Interviewer: The target is a GST N-terminal domain-containing protein, with this sequence: MSVSSQTTSFSLYHHRSCPFCAYTRSAMKPIDIEVEERDIVRNPAYRSELINGGGRAQVPCLRIESKGKVRWLYESQDIVRYLQRHAAQSADHNQTA

The starting binder is: GGAGFASLEELEAELEAMREQAKRQIRRFPKSKLLEVLSEAGYRISFRGFVEDYGLDDEQVEYVKDLFREVWEALVELARELIAAEEENS

Here is the predicted structure of the unmutated complex.
């Protein structure tokens, strides 16, 4: 059985009327990373999490949890680039020795 | 909370807030991709999302659809202005 890459988890804070959120979600589809989607309009608790953790209610915002540390990353292009880099690094398991 | 929208005034306030946030995001987004984001397909996705997220009934949809289109077209116009300005200054 393959080892899953569960050391990092991703949650995308968004709402469905946001065109930049729609762009981000579409750009994420070809990236082989599981990202939980958290709609801040449908669930006010997600909005509170975003404000308290990230500092403001702006969407899209990616919550990155790794090794007990949480990061909050705003801006559509930065989110897509981060996930692309993470997927590429995870796929490259080769050792150079 | 978590309550659905009850009043047209609340819906109008949400549209205005969305316009102001989107204007700030347009200024930071790569200009070469703005019209893809603000395309007619983008409009349909965003309007459907507004209806779904806020749980609008048919009367509310009829009320806000022209307002939503007006907001959308203002964002498209802003994007076109910013794209044109960047090309002239390049």
């Amino acid at each position: 059985m393959s080892v899953s890459s569960q050391t990092t988890s991703f949650s995308l804070y968004h709402h469905r009327s946001c065109p930049f959120c729609a762009y981000t979600r579409s750009a994420m589809k070809p990236i082989d990373i599981e990202v939980e989607e958290r709609d801040i309009v449908r669930n006010p608790a997600y909005r509170s999490e975003l404000i308290n953790g990230g500092g403001r209610a702006q969407v899209p915002c990616l919550r990155i949890e790794s090794k007990g540390k949480v990061r909050w990353l705003y801006e559509s292009q930065d989110i897509v680039r981060y996930l692309q880099r993470h997927a590429a690094q995870s796929a490259d398991h080769n050792q150079t020795a | 909370g978590g309550a659905g929208f009850a009043s047209l005034e609340e819906l109008e306030a949400e549209l205005e807030a969305m316009r102001e946030q989107a204007k700030r995001q347009i200024r930071r987004f790569p200009k070469s991709k703005l019209l893809e984001v603000l395309s007619e397909a983008g409009y349909r996705i965003s309007f459907r999302g507004f209806v779904e997220d806020y749980g609008l009934d048919d009367e509310q949809v009829e009320y806000v659809k022209d307002l939503f289109r007006e907001v959308w077209e203002a964002l498209v116009e802003l994007a076109r202005e910013l794209i044109a300005a960047e090309e002239e200054n390049s």

Designer: All the structures and binding outcomes here are computed, and none is measured.

Interviewer: Binder L38 sits in a loop and packs on target P19. Is L38N a neutral change for binding?

Designer: No, it is predicted to be very detrimental. N38 finds no steady contact, and binder L34 comes off target F20. A polar amide is probably a poor replacement for leucine against a proline ring. The starting design remains the parent.

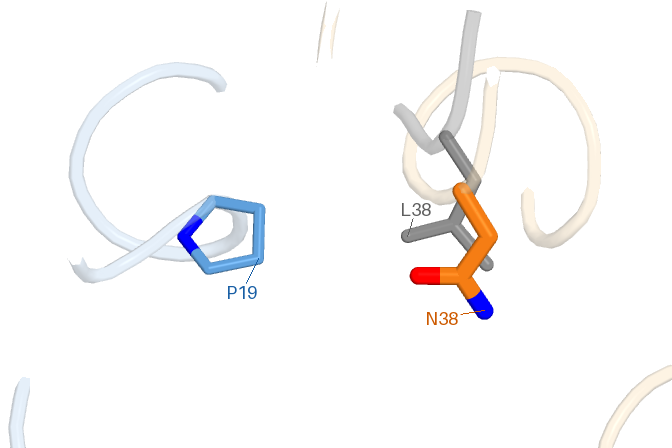
L38N beside target P19, with the old side chain gray, the new one orange and the target's residues blue. These views use one predicted model apiece and draw its polar contacts as dashes; only those that persist from model to model count as bonds in the text.

Interviewer: Binder I26 and L34 pack on target F20, which A22 only grazes, while E52 forms a salt bridge with target R16. What would you expect from A22V/I26Q/L34M/E52N?

Designer: Expect much weaker binding. V22 reaches F20, but Q26 and M34 do not hold it, and N52 only brushes R16. Losing nonpolar cover and a charge pair could both matter, though no single substitution can be blamed.

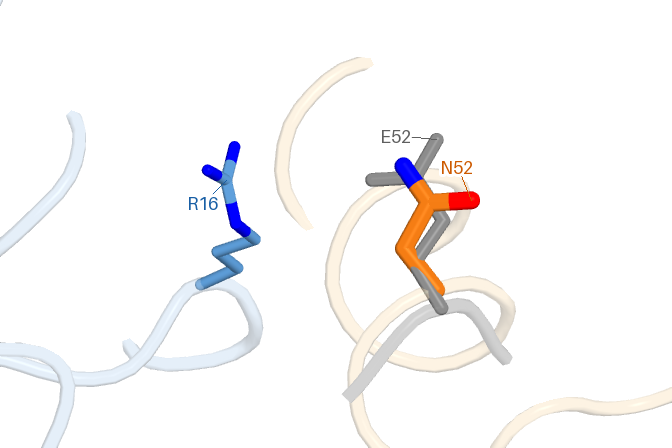
E52N with target R16.

Interviewer: Binder S46, in helix 3, packs on target S17 and hydrogen bonds to its backbone. Should S46M keep, gain or lose binding?

Designer: It is likely to lose a great deal. M46 packs on target S17 and P19, but the hydrogen bond goes, as do binder D53's bonds to target R16. This close approach seems to suit a small hydroxyl better than a long nonpolar chain.

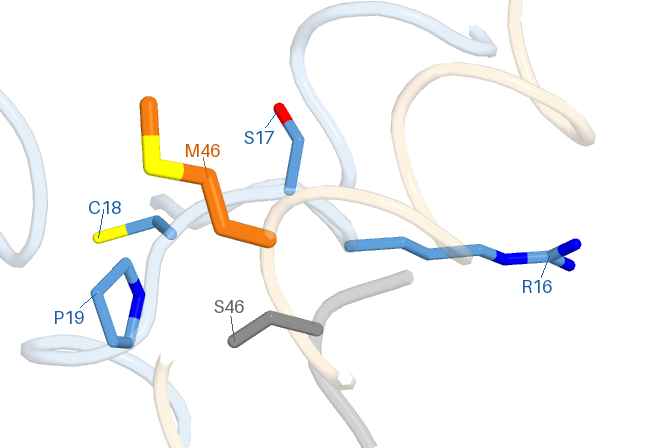
S46M with target R16, S17, C18 and P19.

Interviewer: Binder F29, in a loop, lies against target F20, Y23, S76 and Q77, and W72 in helix 4 touches target P19. Is binding gained or reduced with F29N/W72Y?

Designer: Sharply reduced, in the prediction, and the binder shifts position. Y72 still meets P19, whereas N29 has no steady partner. That points toward the missing phenyl ring, although the substitutions are not separated.

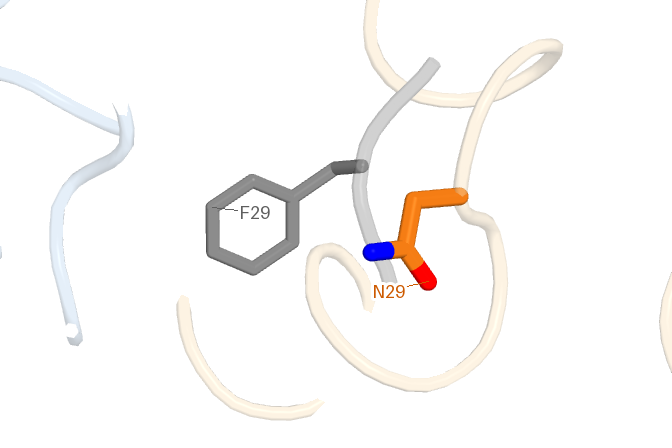
F29N, with the old binder laid onto the new pose and no target residue near enough to draw.

Interviewer: Binder G49, in helix 3, makes only glancing contact with target R16 and S17. Does G49N lose or gain affinity?

Designer: It gains predicted affinity and becomes the parent. N49 packs on R16 and hydrogen bonds to its backbone. The amide apparently uses a partner that glycine leaves free, outweighing some lost packing on target F20.

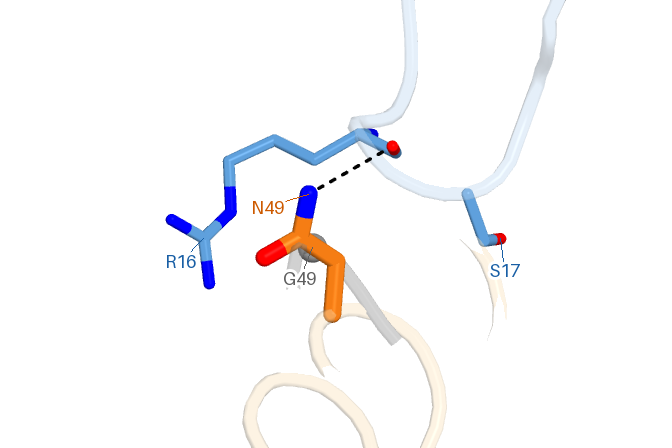
G49N with target R16 and S17.

Interviewer: Binder A22 skims target F20. Q25 packs on target F20 and Q58 and bonds to the V59 backbone, P30 rests on target Q77, and G42 has no steady contact. Does A22T/Q25N/P30D/G42M bind less well than the parent?

Designer: No, it is predicted to bind better, and all four substitutions carry forward. T22 packs on F20, N25 keeps the V59 bond and adds one to Q58, and D30 bonds through its backbone to Q77. M42 covers target P19 and A22. Fuller packing and new hydrogen bonds plausibly share the credit.

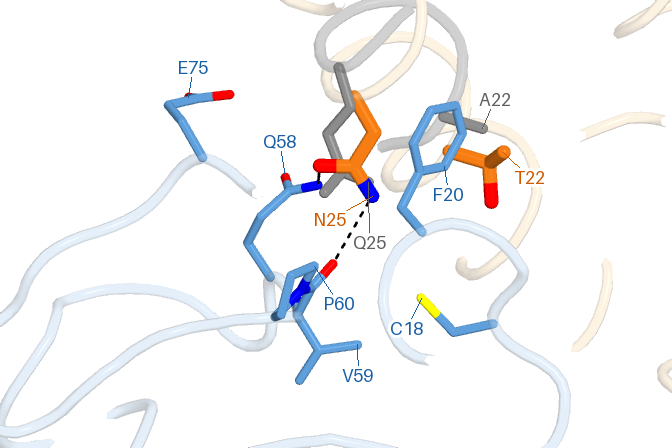
Q25N and A22T with target C18, F20, Q58, V59, P60 and E75.

Interviewer: Binder M18 grazes target H15 and S17, and I26 packs on target F20. S46 and N49 bond to the target backbone at S17 and R16. Is M18F/I26M/S46R/N49G neutral?

Designer: No, it is strongly detrimental in the model, which cannot place the binder with confidence, so there are no contacts to read. It undoes the helpful N49 and again puts a long side chain at 46, either of which could contribute.

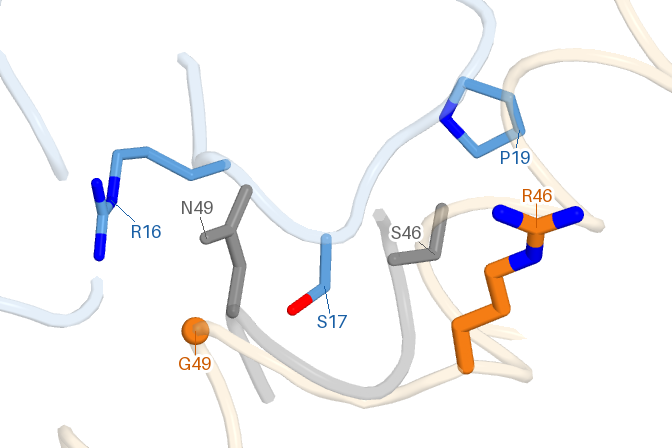
S46R and N49G laid onto the parent's pose, with target R16, S17 and P19.

Interviewer: What would you expect from M18Q alone, given that this helix 1 methionine scarcely reaches target H15 and S17?

Designer: Expect roughly unchanged binding. Q18 packs on H15 and binder N49 adds a bond to target R16, while the backbones of binder S46 and F50 lose bonds to S17. The changes may offset each other, and the parent keeps M18.

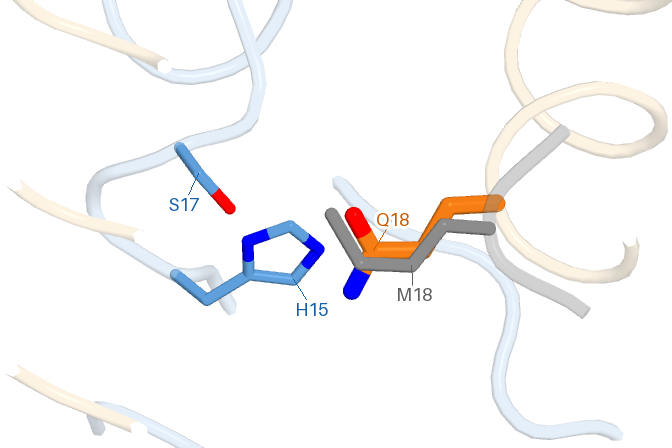
M18Q with target H15 and S17.

Interviewer: Neither binder A17, in helix 1, nor E77, in helix 4, has a steady target contact. Should A17W/E77A keep, gain or lose binding?

Designer: It is likely to gain, and it becomes the parent. W17 packs on target H15, I40, R47 and A57 and hydrogen bonds to the A57 backbone. Binder Q21 also gains bonds to target Q58 and V59. The large indole probably fills space alanine cannot reach. A77 makes no steady contact, though its effect is not isolated.

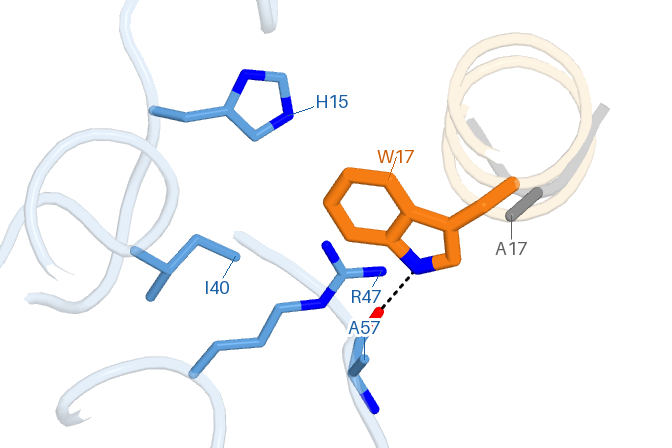
A17W with target H15, I40, R47 and A57.

Interviewer: Binder N25 packs on target F20 and bonds to Q58 and V59. D53 forms salt bridges with target R16 and R42, though it lies near the target's acidic D39. Is binding gained or reduced with N25T/D53V?

Designer: Predicted binding is greatly reduced, with no reliable placement. Threonine may be too short to replace the amide's bonds, and valine cannot pair with arginines. Their separate costs are unknown.

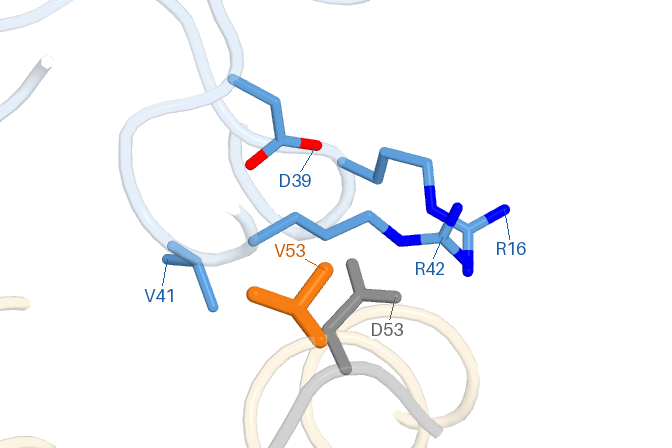
D53V laid onto the parent's pose, with target R16, D39, V41 and R42.

Interviewer: Binder I26 packs on target F20, and F50 bonds through its backbone to target S17. Does I26W/F50T lose or gain affinity?

Designer: It loses much of its predicted affinity, and no convincing complex emerges. Tryptophan might crowd F20, or the branched threonine might unsettle helix 3, but there are no contacts to decide between them.

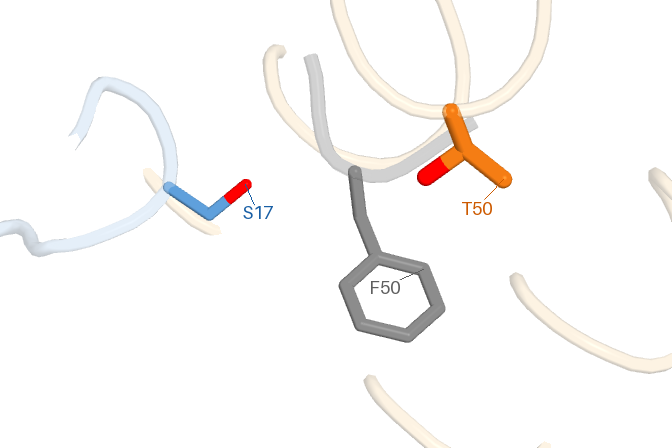
F50T laid onto the parent's pose, with target S17.

Interviewer: Does N25G, which removes the binder side chain touching target F20, Q58 and V59, bind less well than the parent?

Designer: Yes, far less well, by prediction. G25 has no steady contact, binder Q21 loses a bond to Q58, and binder F29 leaves target S76. As a lone substitution, this suggests that N25 supports its neighbours as well as making its own bonds. Glycine may also loosen helix 1.

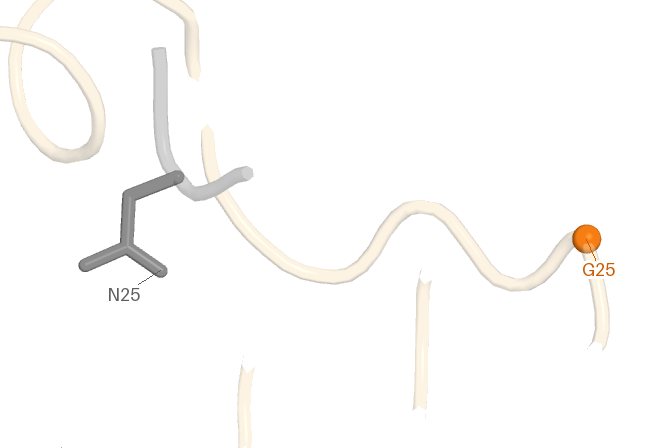
N25G, with the old binder laid onto the new pose and no target residue close enough to show.

Interviewer: Binder R28 packs on target E75, and W72 on target P19. Is R28Y/W72L neutral?

Designer: No, it is predicted to be detrimental. Y28 still packs on E75, but L72 loses hold of P19, and binder L38 moves from P19 to target F20. Thinner cover over the proline may be the cost, as may removing a positive charge beside E75.

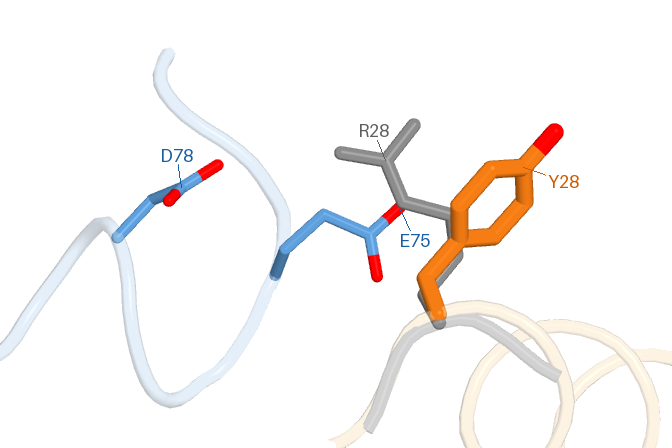
R28Y with target E75 and D78.

Interviewer: Binder F50 meets target S17 through a backbone hydrogen bond. What would you expect from F50M?

Designer: Expect about the same binding. M50 keeps that bond, which needs no aromatic ring, so another sizeable nonpolar residue seems to serve. The parent retains F50.

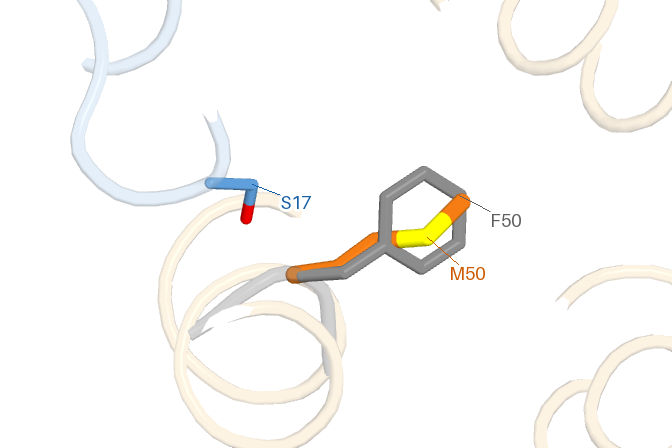
F50M with target S17.

Interviewer: Binder Q21 bonds to target Q58 and V59, and R24 packs on Q58 near the target's positive R56. N49 bonds to target R16, and Y54 packs on target V41. Should Q21T/R24Q/N49E/Y54W keep, gain or lose binding?

Designer: It is likely to lose heavily, and the binder's position becomes uncertain. Replacing the amides at 21 and 49 may break bonds to separate target loops at once, but the loss cannot be assigned to any one substitution.

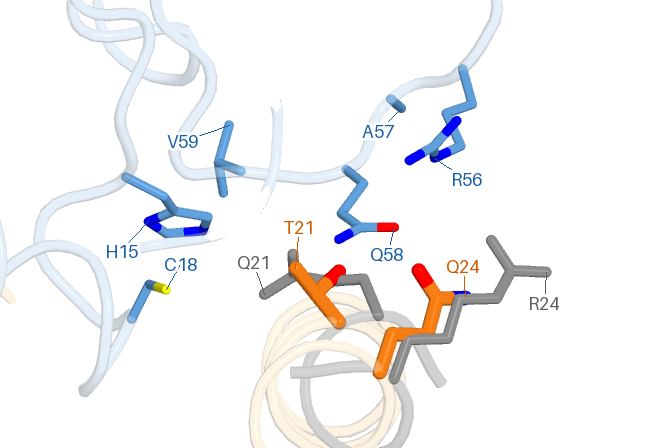
Q21T and R24Q with target H15, C18, R56, A57, Q58 and V59.

Interviewer: Binder N25 bonds to target Q58 and V59, and F29 packs on target F20, Y23, S76 and Q77. Is binding gained or reduced with N25Q/F29M?

Designer: Reduced, according to the model. Q25 keeps the V59 bond but not the one to Q58, and binder Q21 and R24 lose contacts with Q58 too. M29 holds the ring's partners except S76. The shorter amide and the flat ring probably fit better, though they change together here.

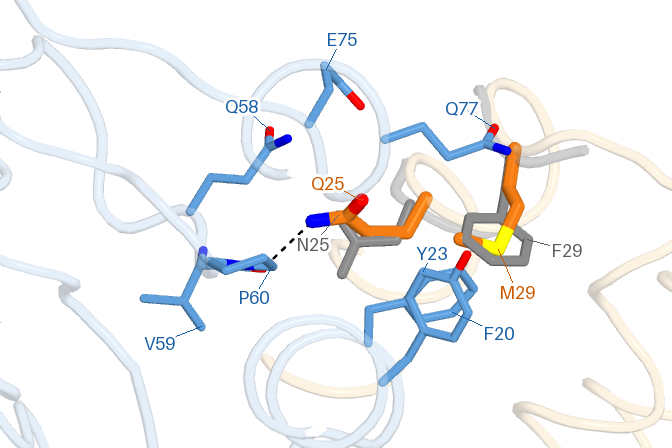
N25Q and F29M with target F20, Y23, Q58, V59, P60, E75 and Q77.

Interviewer: Binder W17 sits against target H15, I40, R47 and A57. Q21 and N25 bond to target Q58 and V59, and M42 covers target P19 and A22. Does W17A/Q21N/N25D/M42A lose or gain affinity?

Designer: It loses predicted affinity. Neither alanine holds a contact, and N21 merely packs on Q58. D25 bonds to target S76 instead, bringing its negative charge close to target E75. Lost packing, lost bonds and repulsion could all contribute.

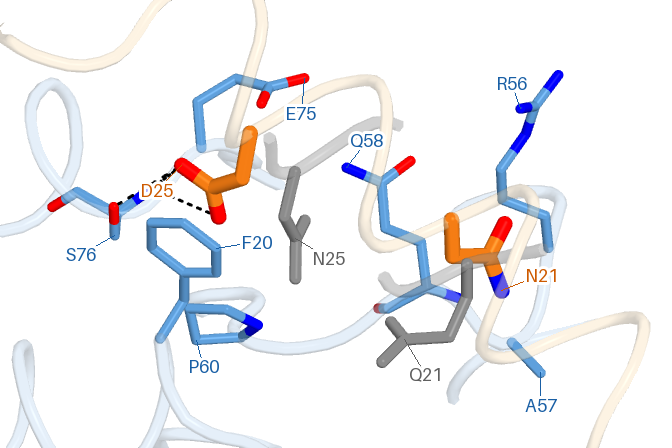
N25D and Q21N with target F20, R56, A57, Q58, P60, E75 and S76.

Interviewer: Which design is best overall?

Designer: The parent carrying A17W/A22T/Q25N/P30D/G42M/G49N/E77A. It is predicted to bind far better than the start, with a confidently modelled interface. Its sequence is: GGAGFASLEELEAELEWMREQTKRNIRRFDKSKLLEVLSEAMYRISFRNFVEDYGLDDEQVEYVKDLFREVWEALVALARELIAAEEENS

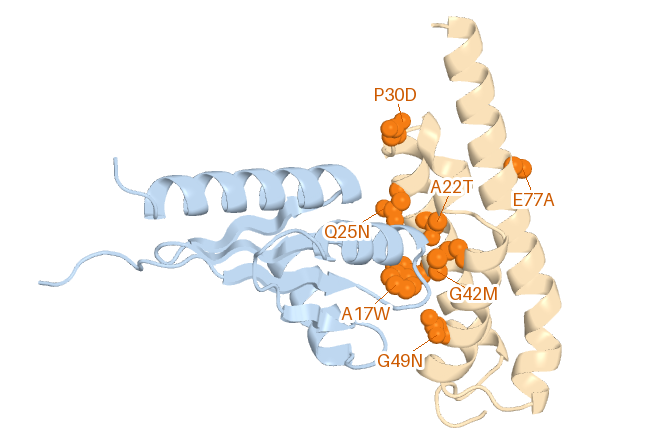
The final complex, with the target pale blue, the binder pale orange and side chains that differ from the start as orange spheres.

Interviewer: What does this target want from a binder?

Designer: The predictions favor nonpolar cover over target P19, F20 and Y23, supplied by binder I26, F29, L34, V37, L38, M42 and W72. They also favor a tryptophan at binder 17, reaching target H15, I40, R47 and A57.

Around that packing, they favor well-fitted polar groups: binder Q21 and N25 for target Q58 and V59, a small hydroxyl at binder 46 for target S17, asparagine at binder 49 for target R16, and acids at binder 52 and 53 facing the target's arginines. Binder 18 tolerates glutamine and 50 tolerates methionine.

Single substitutions argue against asparagine at 38, methionine at 46 and glycine at 25 or 49. Less directly, the combined mutants argue against giving up the aromatics at 17, 29 and 72, replacing I26, or removing the acids.